Engineer: The target is a bacterial ABM domain-containing protein, and the binder is an antibody Fv, numbered sequentially along each chain.

Target sequence: MSKKLSIIRFKPKPEHYDDFLQDVIENGKEREPGTHFVMKKDDEVIAIVIRDSEGFEQSAQDGVVNWLDERRPMLQEFDPVNRHTIPMTGDLIE

Starting antibody: VH: EVQLLESGGGLVQPGGSLRLSCAASGLTFSRYHMTWVRQAPGKGLEWVSGIRRSGSITYYADSVKGRFTISRDNSKNTLYLQMNSLRAEDTAVYYCAKHGYGSFAIDYWGQGTLVTVSS VL: DIQMTQSPSSLSASVGDRVTITCRSSQGISRLLAWYQQKPEKAPQSLIYAASRLQSGVPSRFSGSGSGTDFTLTISNLQPEDFATYYCQQYYSRPGTFGGGTKVEIK

Computed backbone of the complex, before any changes:
Amino acid sequence: MSKKLSIIRFKPKPEHYDDFLQDVIENGKEREPGTHFVMKKDDEVIAIVIRDSEGFEQSAQDGVVNWLDERRPMLQEFDPVNRHTIPMTGDLIE
Amino acid sequence: EVQLLESGGGLVQPGGSLRLSCAASGLTFSRYHMTWVRQAPGKGLEWVSGIRRSGSITYYADSVKGRFTISRDNSKNTLYLQMNSLRAEDTAVYYCAKHGYGSFAIDYWGQGTLVTVSS
Amino acid sequence: DIQMTQSPSSLSASVGDRVTITCRSSQGISRLLAWYQQKPEKAPQSLIYAASRLQSGVPSRFSGSGSGTDFTLTISNLQPEDFATYYCQQYYSRPGTFGGGTKVEIK
């Protein structure tokens, strides 16, 4: 049983930074304790998530897409390819 | 089954105050953002105020800012709207509305409570 | 504030008809648009979110489309219980403004 670690970077517009930070914090509240963290760094908000499985159920995947789409107006784009998020996922080495 | 039951409406003179309550049941109340929407008699819908699920961030329409205060008590499954310095143009049915999980879209509405501001 | 313009303000139709209601925003709102149904002297009910996604329990004769500034609600095979006023709302930015409504009357 391997664990994956995901780091997702967001760059909120300055006027929406606090609102977006709270959204990320609240999005993580339903996860198991010790498996999600939120970091503030410069003008970014960074979500850090640890999970036991690589797959999402199709309905969970749809929920994640809707969550981000509703919040894109609060975010700056990093670049045309990444747009509003820069994700990174790898194996967690313990 | 989700239920949202508004109360506290009534007749009040201009300059008066009222506190609206919305009792929620059939849901995990603390998961959802909440909104008040009002409708003047014979008119359309108007967004009034919103509050995030934790209660720490609130939003107001310009027409009510400084006079109305939205709040929630997640331990009592209740949303509130304190309305001060009421004016005739605040006369409306006030609806409590629930957002979808993690969403800014409304998915469920209460039955409304009437506020009449008249001398 | 983002203004939402609905048309027509009212329409008359027969049971079985296909009706289309339009909603136009004063600026781009992506797909962040909802539709509500309100029957006389009743609270609104949520029909559609994200421009085209049906809320749970909503009959499939309701459909929504659009993105950007131009949106439509379509009711195919109009039923007697569809006699109501329909509102759009953008939730792209605050305040989440509503359209002026479209009253659907049965001939």
């Amino acid at each position: 049983m391997s664990k994956k670690l995901s780091i997702i970077r967001f760059k909120p517009k300055p006027e929406h930074y606090d609102d977006f930070l709270q959204d990320v914090i609240e999005n993580g509240k339903e996860r198991e304790p010790g498996t999600h963290f939120v970091m503030k760094k410069d003008d970014e908000v960074i979500a850090i998530v640890i999970r036991d499985s690589e797959g999402f159920e199709q309905s969970a995947q749809d929920g994640v897409v809707n969550w981000l789409d509703e919040r894109r107006p609060m975010l700056q784009e990093f670049d045309p390819v990444n747009r509003h998020t820069i994700p990174m996922t790898g194996d967690l080495i313990e | 089954e989700v239920q949202l039951l508004e109360s506290g409406g009534g007749l009040v003179q201009p300059g008066g105050s009222l506190r609206l309550s919305c009792a929620a049941s059939g849901l995990t109340f603390s998961r959802y953002h909440m909104t008040w929407v009002r409708q003047a008699p014979g008119k359309g819908l108007e967004w009034v105020s919103g509050i995030r699920r934790s209660g720490s961030i609130t939003y107001y329409a310009d027409s009510v800012k400084g006079r109305f205060t939205i709040s929630r008590d997640n331990s009592k499954n209740t949303l509130y709207l304190q309305m001060n310095s009421l004016r005739a143009e605040d006369t409306a049915v006030y609806y409590c509305a629930k957002h979808g999980y993690g969403s800014f879209a409304i998915d469920y509405w209460g039955q409304g409570t009437l506020v009449t501001v008249s001398s | 504030d983002i203004q939402m313009t609905q048309s027509p303000s009212s329409l008359s139709a027969s049971v079985g008809d296909r009706v289309t209601i339009t909603c136009r925003s004063s600026q781009g709102i992506s797909r962040l648009l909802a539709w509500y149904q309100q029957k006389p002297e009743k609270a609104p009910q949520s029909l559609i979110y994200a421009a085209s996604r049906l809320q749970s329990g909503v009959p499939s004769r309701f459909s929504g489309s659009g993105s950007g500034t131009d949106f439509t609600l379509t009711i195919s095979n109009l039923q007697p219980e569809d006699f109501a006023t329909y509102y759009c709302q953008q939730y792209y930015s605050r305040p989440g403004t509503f359209g002026g409504g479209t009253k659907v009357e049965i001939k």

What is the site like?

Analyst: It is mostly helical and strongly acidic. Target D19, D23, E26, E30 and E70 offer carboxylates, while R71 and P73 provide surfaces to pack against. All structures and outcomes here are computed predictions, not experimental measurements.

Engineer: The starting design is our reference, meaning the best so far. What about R to Y at heavy-chain position 53, together with R to N at light-chain position 53?

Analyst: The predicted effect is negative. In the reference, heavy-chain R53 in CDR-H2 forms a salt bridge with target E30, lies against E26 and hydrogen-bonds to its backbone. Light-chain R53 hydrogen-bonds to target N66. The variant has no reliable pose. Losing positive charge near an acidic surface is a plausible cause, but neither replacement can be blamed individually.

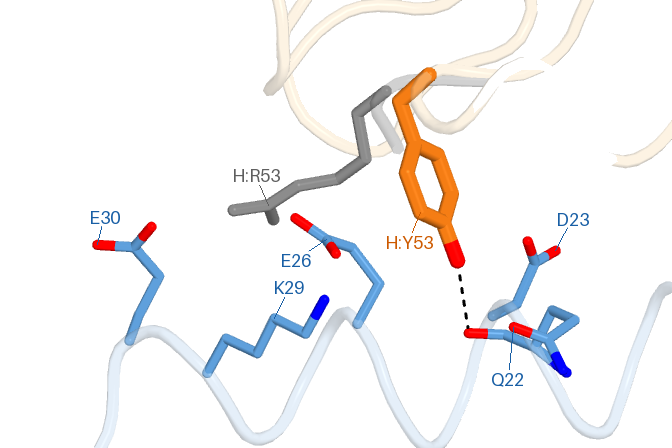
Heavy-chain R to Y at position 53, with the old side chain gray, the new one orange, and target Q22, D23, E26, K29 and E30 blue. Only one of the repeated predictions is pictured each time, with dashes for its possible hydrogen bonds; a bond that most other predictions lack is treated as absent in the text.

Engineer: And Y to D at light-chain position 92, in CDR-L3?

Analyst: That is strongly disfavored by the calculation. The tyrosine rests against target P73, and with aspartate the complex cannot be placed confidently. A short, charged side chain probably covers proline poorly and may be repelled by the acidic site.

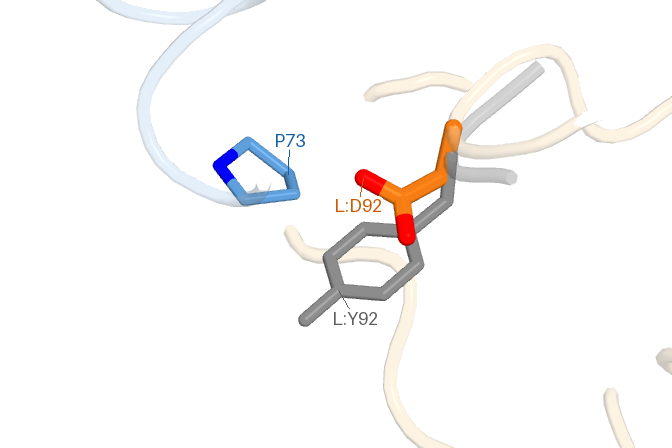
Light-chain Y to D at position 92, overlaid on the earlier pose, with target P73.

Engineer: How does F to H at heavy-chain position 104, in CDR-H3, fare?

Analyst: It is predicted to be severely damaging. F104 packs against target R71 while its backbone hydrogen-bonds to E70. Histidine could offer the same backbone, yet no dependable pose emerges, suggesting that the larger, nonpolar ring matters.

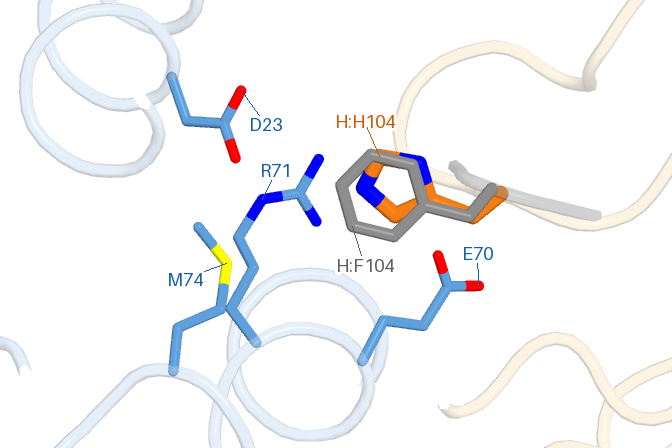
Heavy-chain F to H at position 104, overlaid on the earlier pose, with target D23, E70, R71 and M74.

Engineer: What about Y to H at heavy-chain position 101, in the same loop?

Analyst: This is predicted to be tolerated, with essentially no change. Tyrosine leans against target E30, whereas histidine hydrogen-bonds to it. One interaction seems to compensate for the other, and the reference keeps tyrosine.

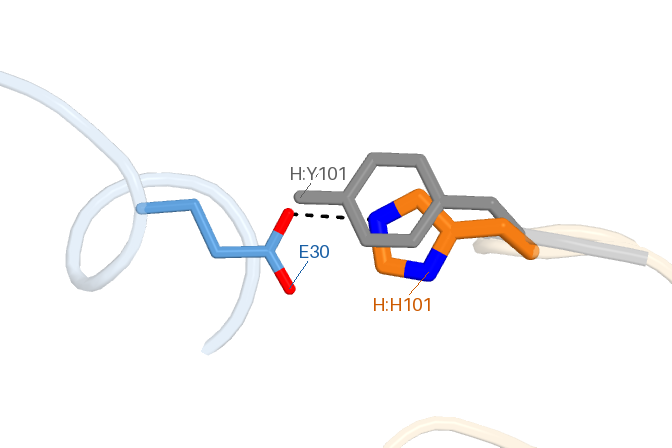
Heavy-chain Y to H at position 101, with target E30.

Engineer: What does Y to I at heavy-chain position 59, in CDR-H2, do?

Analyst: It is expected to reduce affinity. Y59 hydrogen-bonds to target D19, which an isoleucine side chain cannot do. That loss may explain why the variant's placement is uncertain.

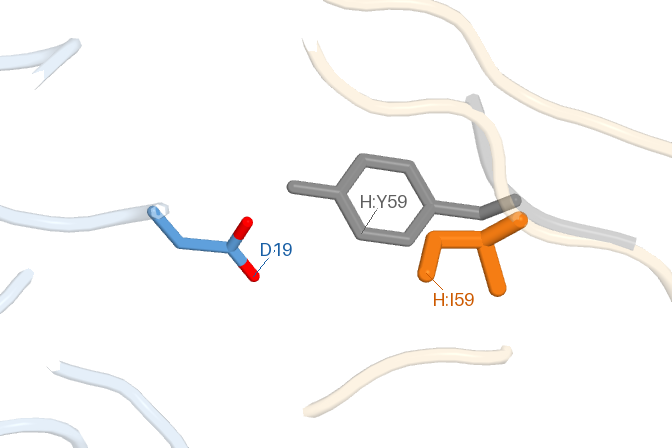
Heavy-chain Y to I at position 59, overlaid on the earlier pose, with target D19.

Engineer: And Y to E at that position?

Analyst: The predicted effect is strongly negative, again without a trustworthy pose. Like isoleucine, glutamate lacks tyrosine's donor for target D19. It also brings a like charge toward that carboxylate, which could explain the larger penalty.

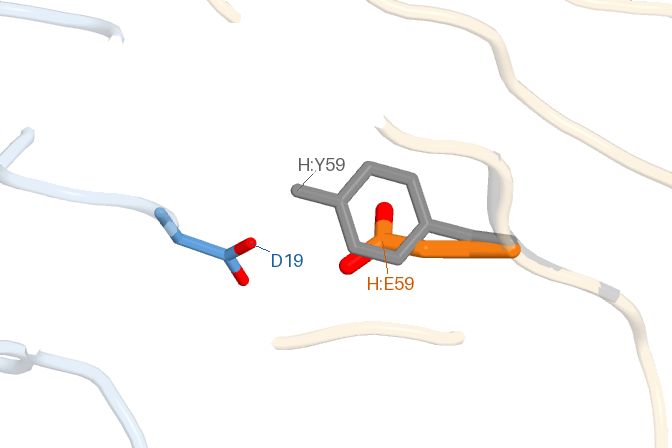
Heavy-chain Y to E at position 59, overlaid on the earlier pose, with target D19.

Engineer: What happens with R to H at heavy-chain position 31, in CDR-H1?

Analyst: The predicted effect is neutral. Arginine forms a salt bridge with target E30, while histidine only grazes it. That bridge appears dispensable, perhaps because heavy-chain R53 also pairs with E30. The reference is unchanged.

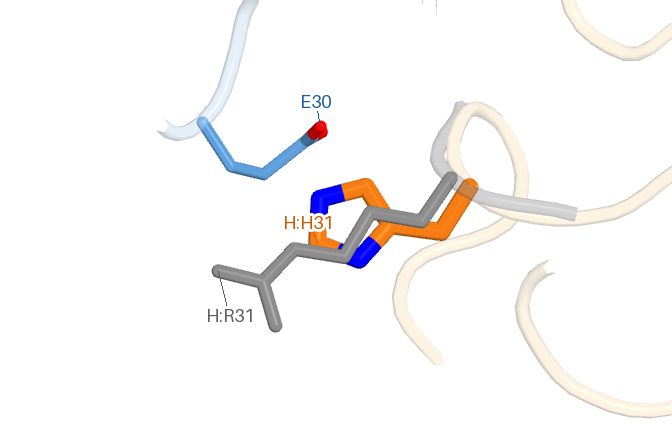
Heavy-chain R to H at position 31, with target E30.

Engineer: Suppose we combine R to K at heavy-chain position 31 with G to S at light-chain position 96?

Analyst: The calculation disfavors the pair. Lysine retains the charge that arginine presents to target E30, and light-chain G96 in CDR-L3 has no persistent target contact, yet the variant finds no convincing pose. The contacts do not explain this. Serine might disturb the loop, but neither replacement is tested alone.

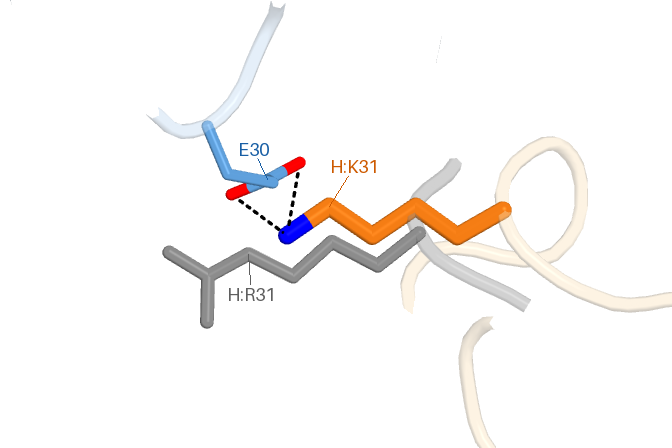
Heavy-chain R to K at position 31, with target E30.

Engineer: What about H to P at heavy-chain position 33, in CDR-H1?

Analyst: That is predicted to be advantageous, and it becomes the reference. Histidine only brushes target E26 and R71, and proline makes no lasting contact. The gains lie elsewhere: heavy-chain R52 adds a salt bridge to target E26 and a hydrogen bond to the D19 backbone, while heavy-chain F104 now packs against E70. Proline may make room or stiffen its loop, letting its neighbors settle.

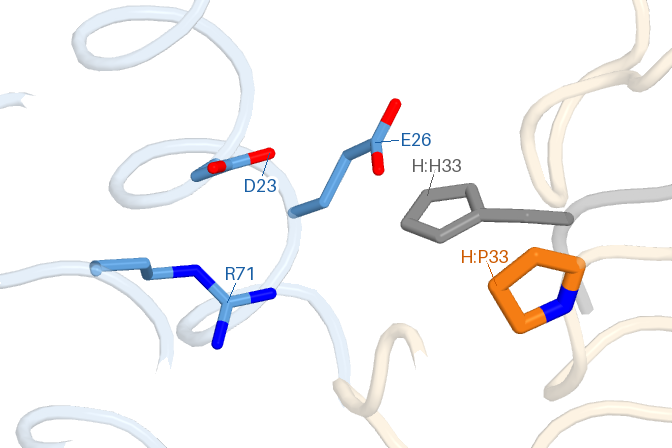
Heavy-chain H to P at position 33, with target D23, E26 and R71.

Engineer: With that proline in place, how does Y to M at light-chain position 92 compare?

Analyst: It is expected to enhance affinity, so methionine joins the reference. Both residues sit against target P73. A flexible, nonpolar chain may fit the proline ring well, though the contacts show no clear reason for the gain.

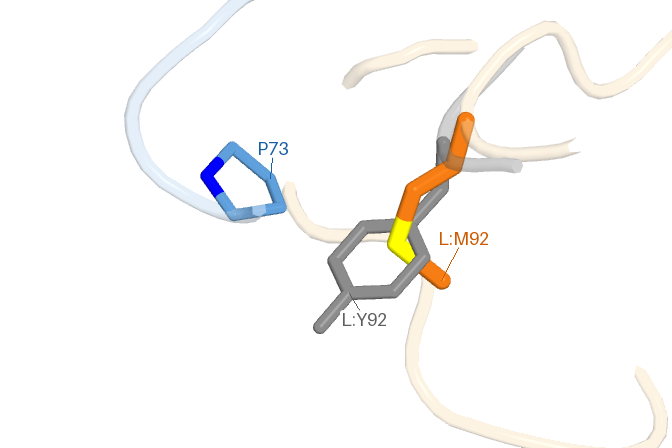
Light-chain Y to M at position 92, with target P73.

Engineer: And G to K at heavy-chain position 102, in CDR-H3?

Analyst: This variant is heavily disfavored by the calculation. The glycine backbone hydrogen-bonds to target R71, and with lysine the pose becomes unreliable. A long, charged side chain seems hard to accommodate in this reference, though the cause is unclear.

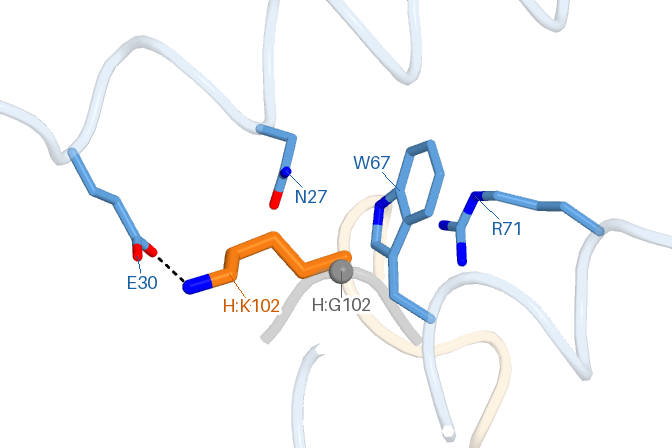
Heavy-chain G to K at position 102, with target N27, E30, W67 and R71.

Engineer: What does R to H at heavy-chain position 52, in CDR-H2, give?

Analyst: A large reduction in affinity is expected. R52 forms salt bridges with target D19, D23 and E26, hydrogen-bonds to the D19 backbone and lies along Q22. Histidine, shorter and mostly uncharged, probably cannot span that cluster, and no credible pose results.

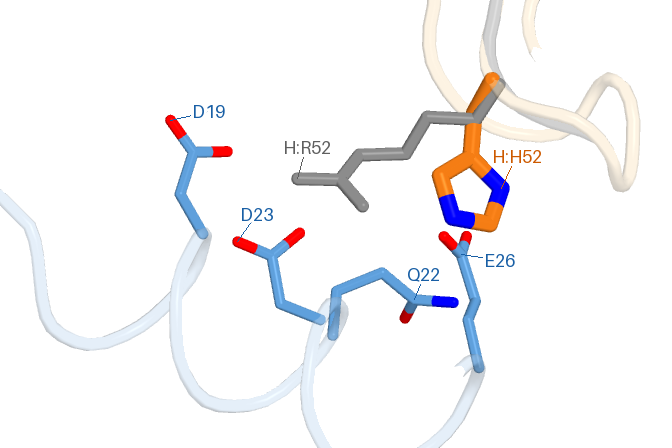
Heavy-chain R to H at position 52, overlaid on the earlier pose, with target D19, Q22, D23 and E26.

Engineer: And R to Q there?

Analyst: Glutamine is also predicted to be highly damaging, leaving the pose unresolved. It can donate hydrogen bonds but cannot form salt bridges. Together, these variants suggest that the acidic cluster needs arginine's charge and reach.

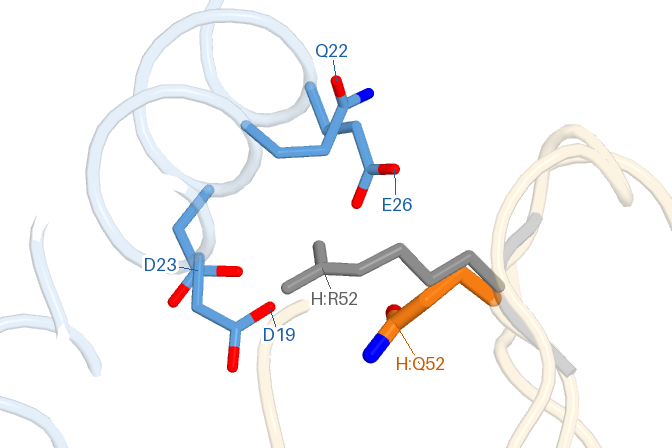
Heavy-chain R to Q at position 52, overlaid on the earlier pose, with target D19, Q22, D23 and E26.

Engineer: What about G to K at heavy-chain position 102, together with Y to K at light-chain framework position 49?

Analyst: The predicted effect is positive, and both replacements enter the reference. Heavy-chain K102 keeps the backbone bond to target R71, hydrogen-bonds to the side chain and backbone of N27, and packs against N27 and W67. Heavy-chain Y101 gains a hydrogen bond to target E30. Light-chain Y49 only skims target N66, and K49 has no stable target contact.

Since K102 alone fares so poorly, its value evidently depends on the light-chain replacement, which perhaps gives CDR-H3 room to adjust. Without a variant carrying only K49, their shares of the gain remain unknown.

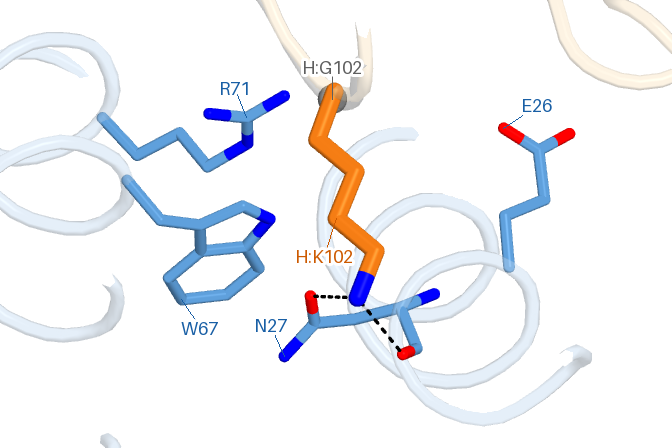
Heavy-chain G to K at position 102, with target E26, N27, W67 and R71.

Engineer: And M to Y at light-chain position 92?

Analyst: The reversal is predicted to be tolerated, with no appreciable difference. Either residue covers target P73, so methionine's earlier edge may depend on context. The reference retains methionine.

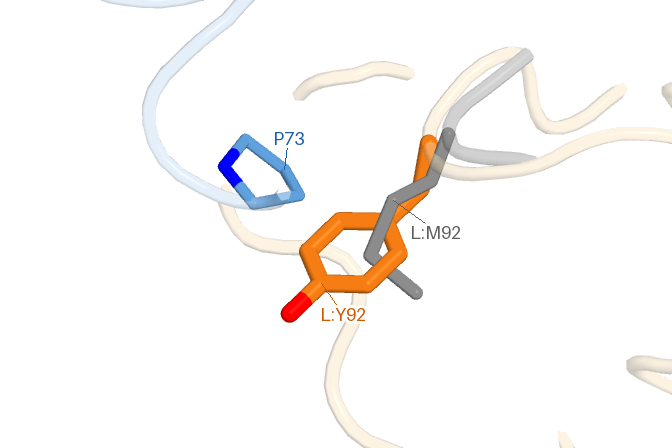
Light-chain M to Y at position 92, with target P73.

Engineer: Which design comes out best overall?

Analyst: The one carrying heavy-chain P33 and K102 with light-chain K49 and M92. The calculation favors it greatly over the start, with moderate confidence in its interface.

Final antibody: VH: EVQLLESGGGLVQPGGSLRLSCAASGLTFSRYPMTWVRQAPGKGLEWVSGIRRSGSITYYADSVKGRFTISRDNSKNTLYLQMNSLRAEDTAVYYCAKHGYKSFAIDYWGQGTLVTVSS VL: DIQMTQSPSSLSASVGDRVTITCRSSQGISRLLAWYQQKPEKAPQSLIKAASRLQSGVPSRFSGSGSGTDFTLTISNLQPEDFATYYCQQYMSRPGTFGGGTKVEIK

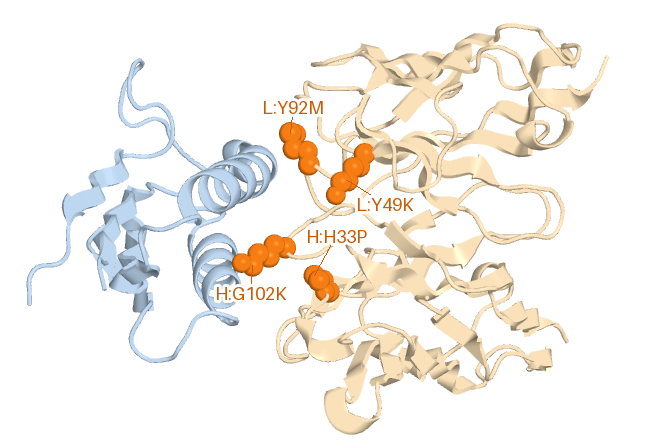
The final complex, with the target pale blue, the binder pale orange, and side chains that differ from the start as orange spheres.

Engineer: So what does this target want from a binder?

Analyst: The predictions favor positive charge and hydrogen-bond donors facing its carboxylates: heavy-chain R52 across target D19, D23 and E26, and heavy-chain Y59 at D19. Heavy-chain R53 and light-chain R94 also form modelled salt bridges, to target E30 and D19 respectively, though neither is tested alone.

For packing, they favor heavy-chain F104 against target E70 and R71, and methionine or tyrosine at light-chain position 92 against P73. Proline at heavy-chain position 33 appears to help indirectly, while positions 31 and 101 on that chain each accept histidine.

They argue against acidic residues at heavy-chain position 59 or light-chain position 92, and against giving up heavy-chain R52, Y59 or F104. Lysine at heavy-chain position 102, reaching target N27 and W67, is favored only alongside light-chain K49.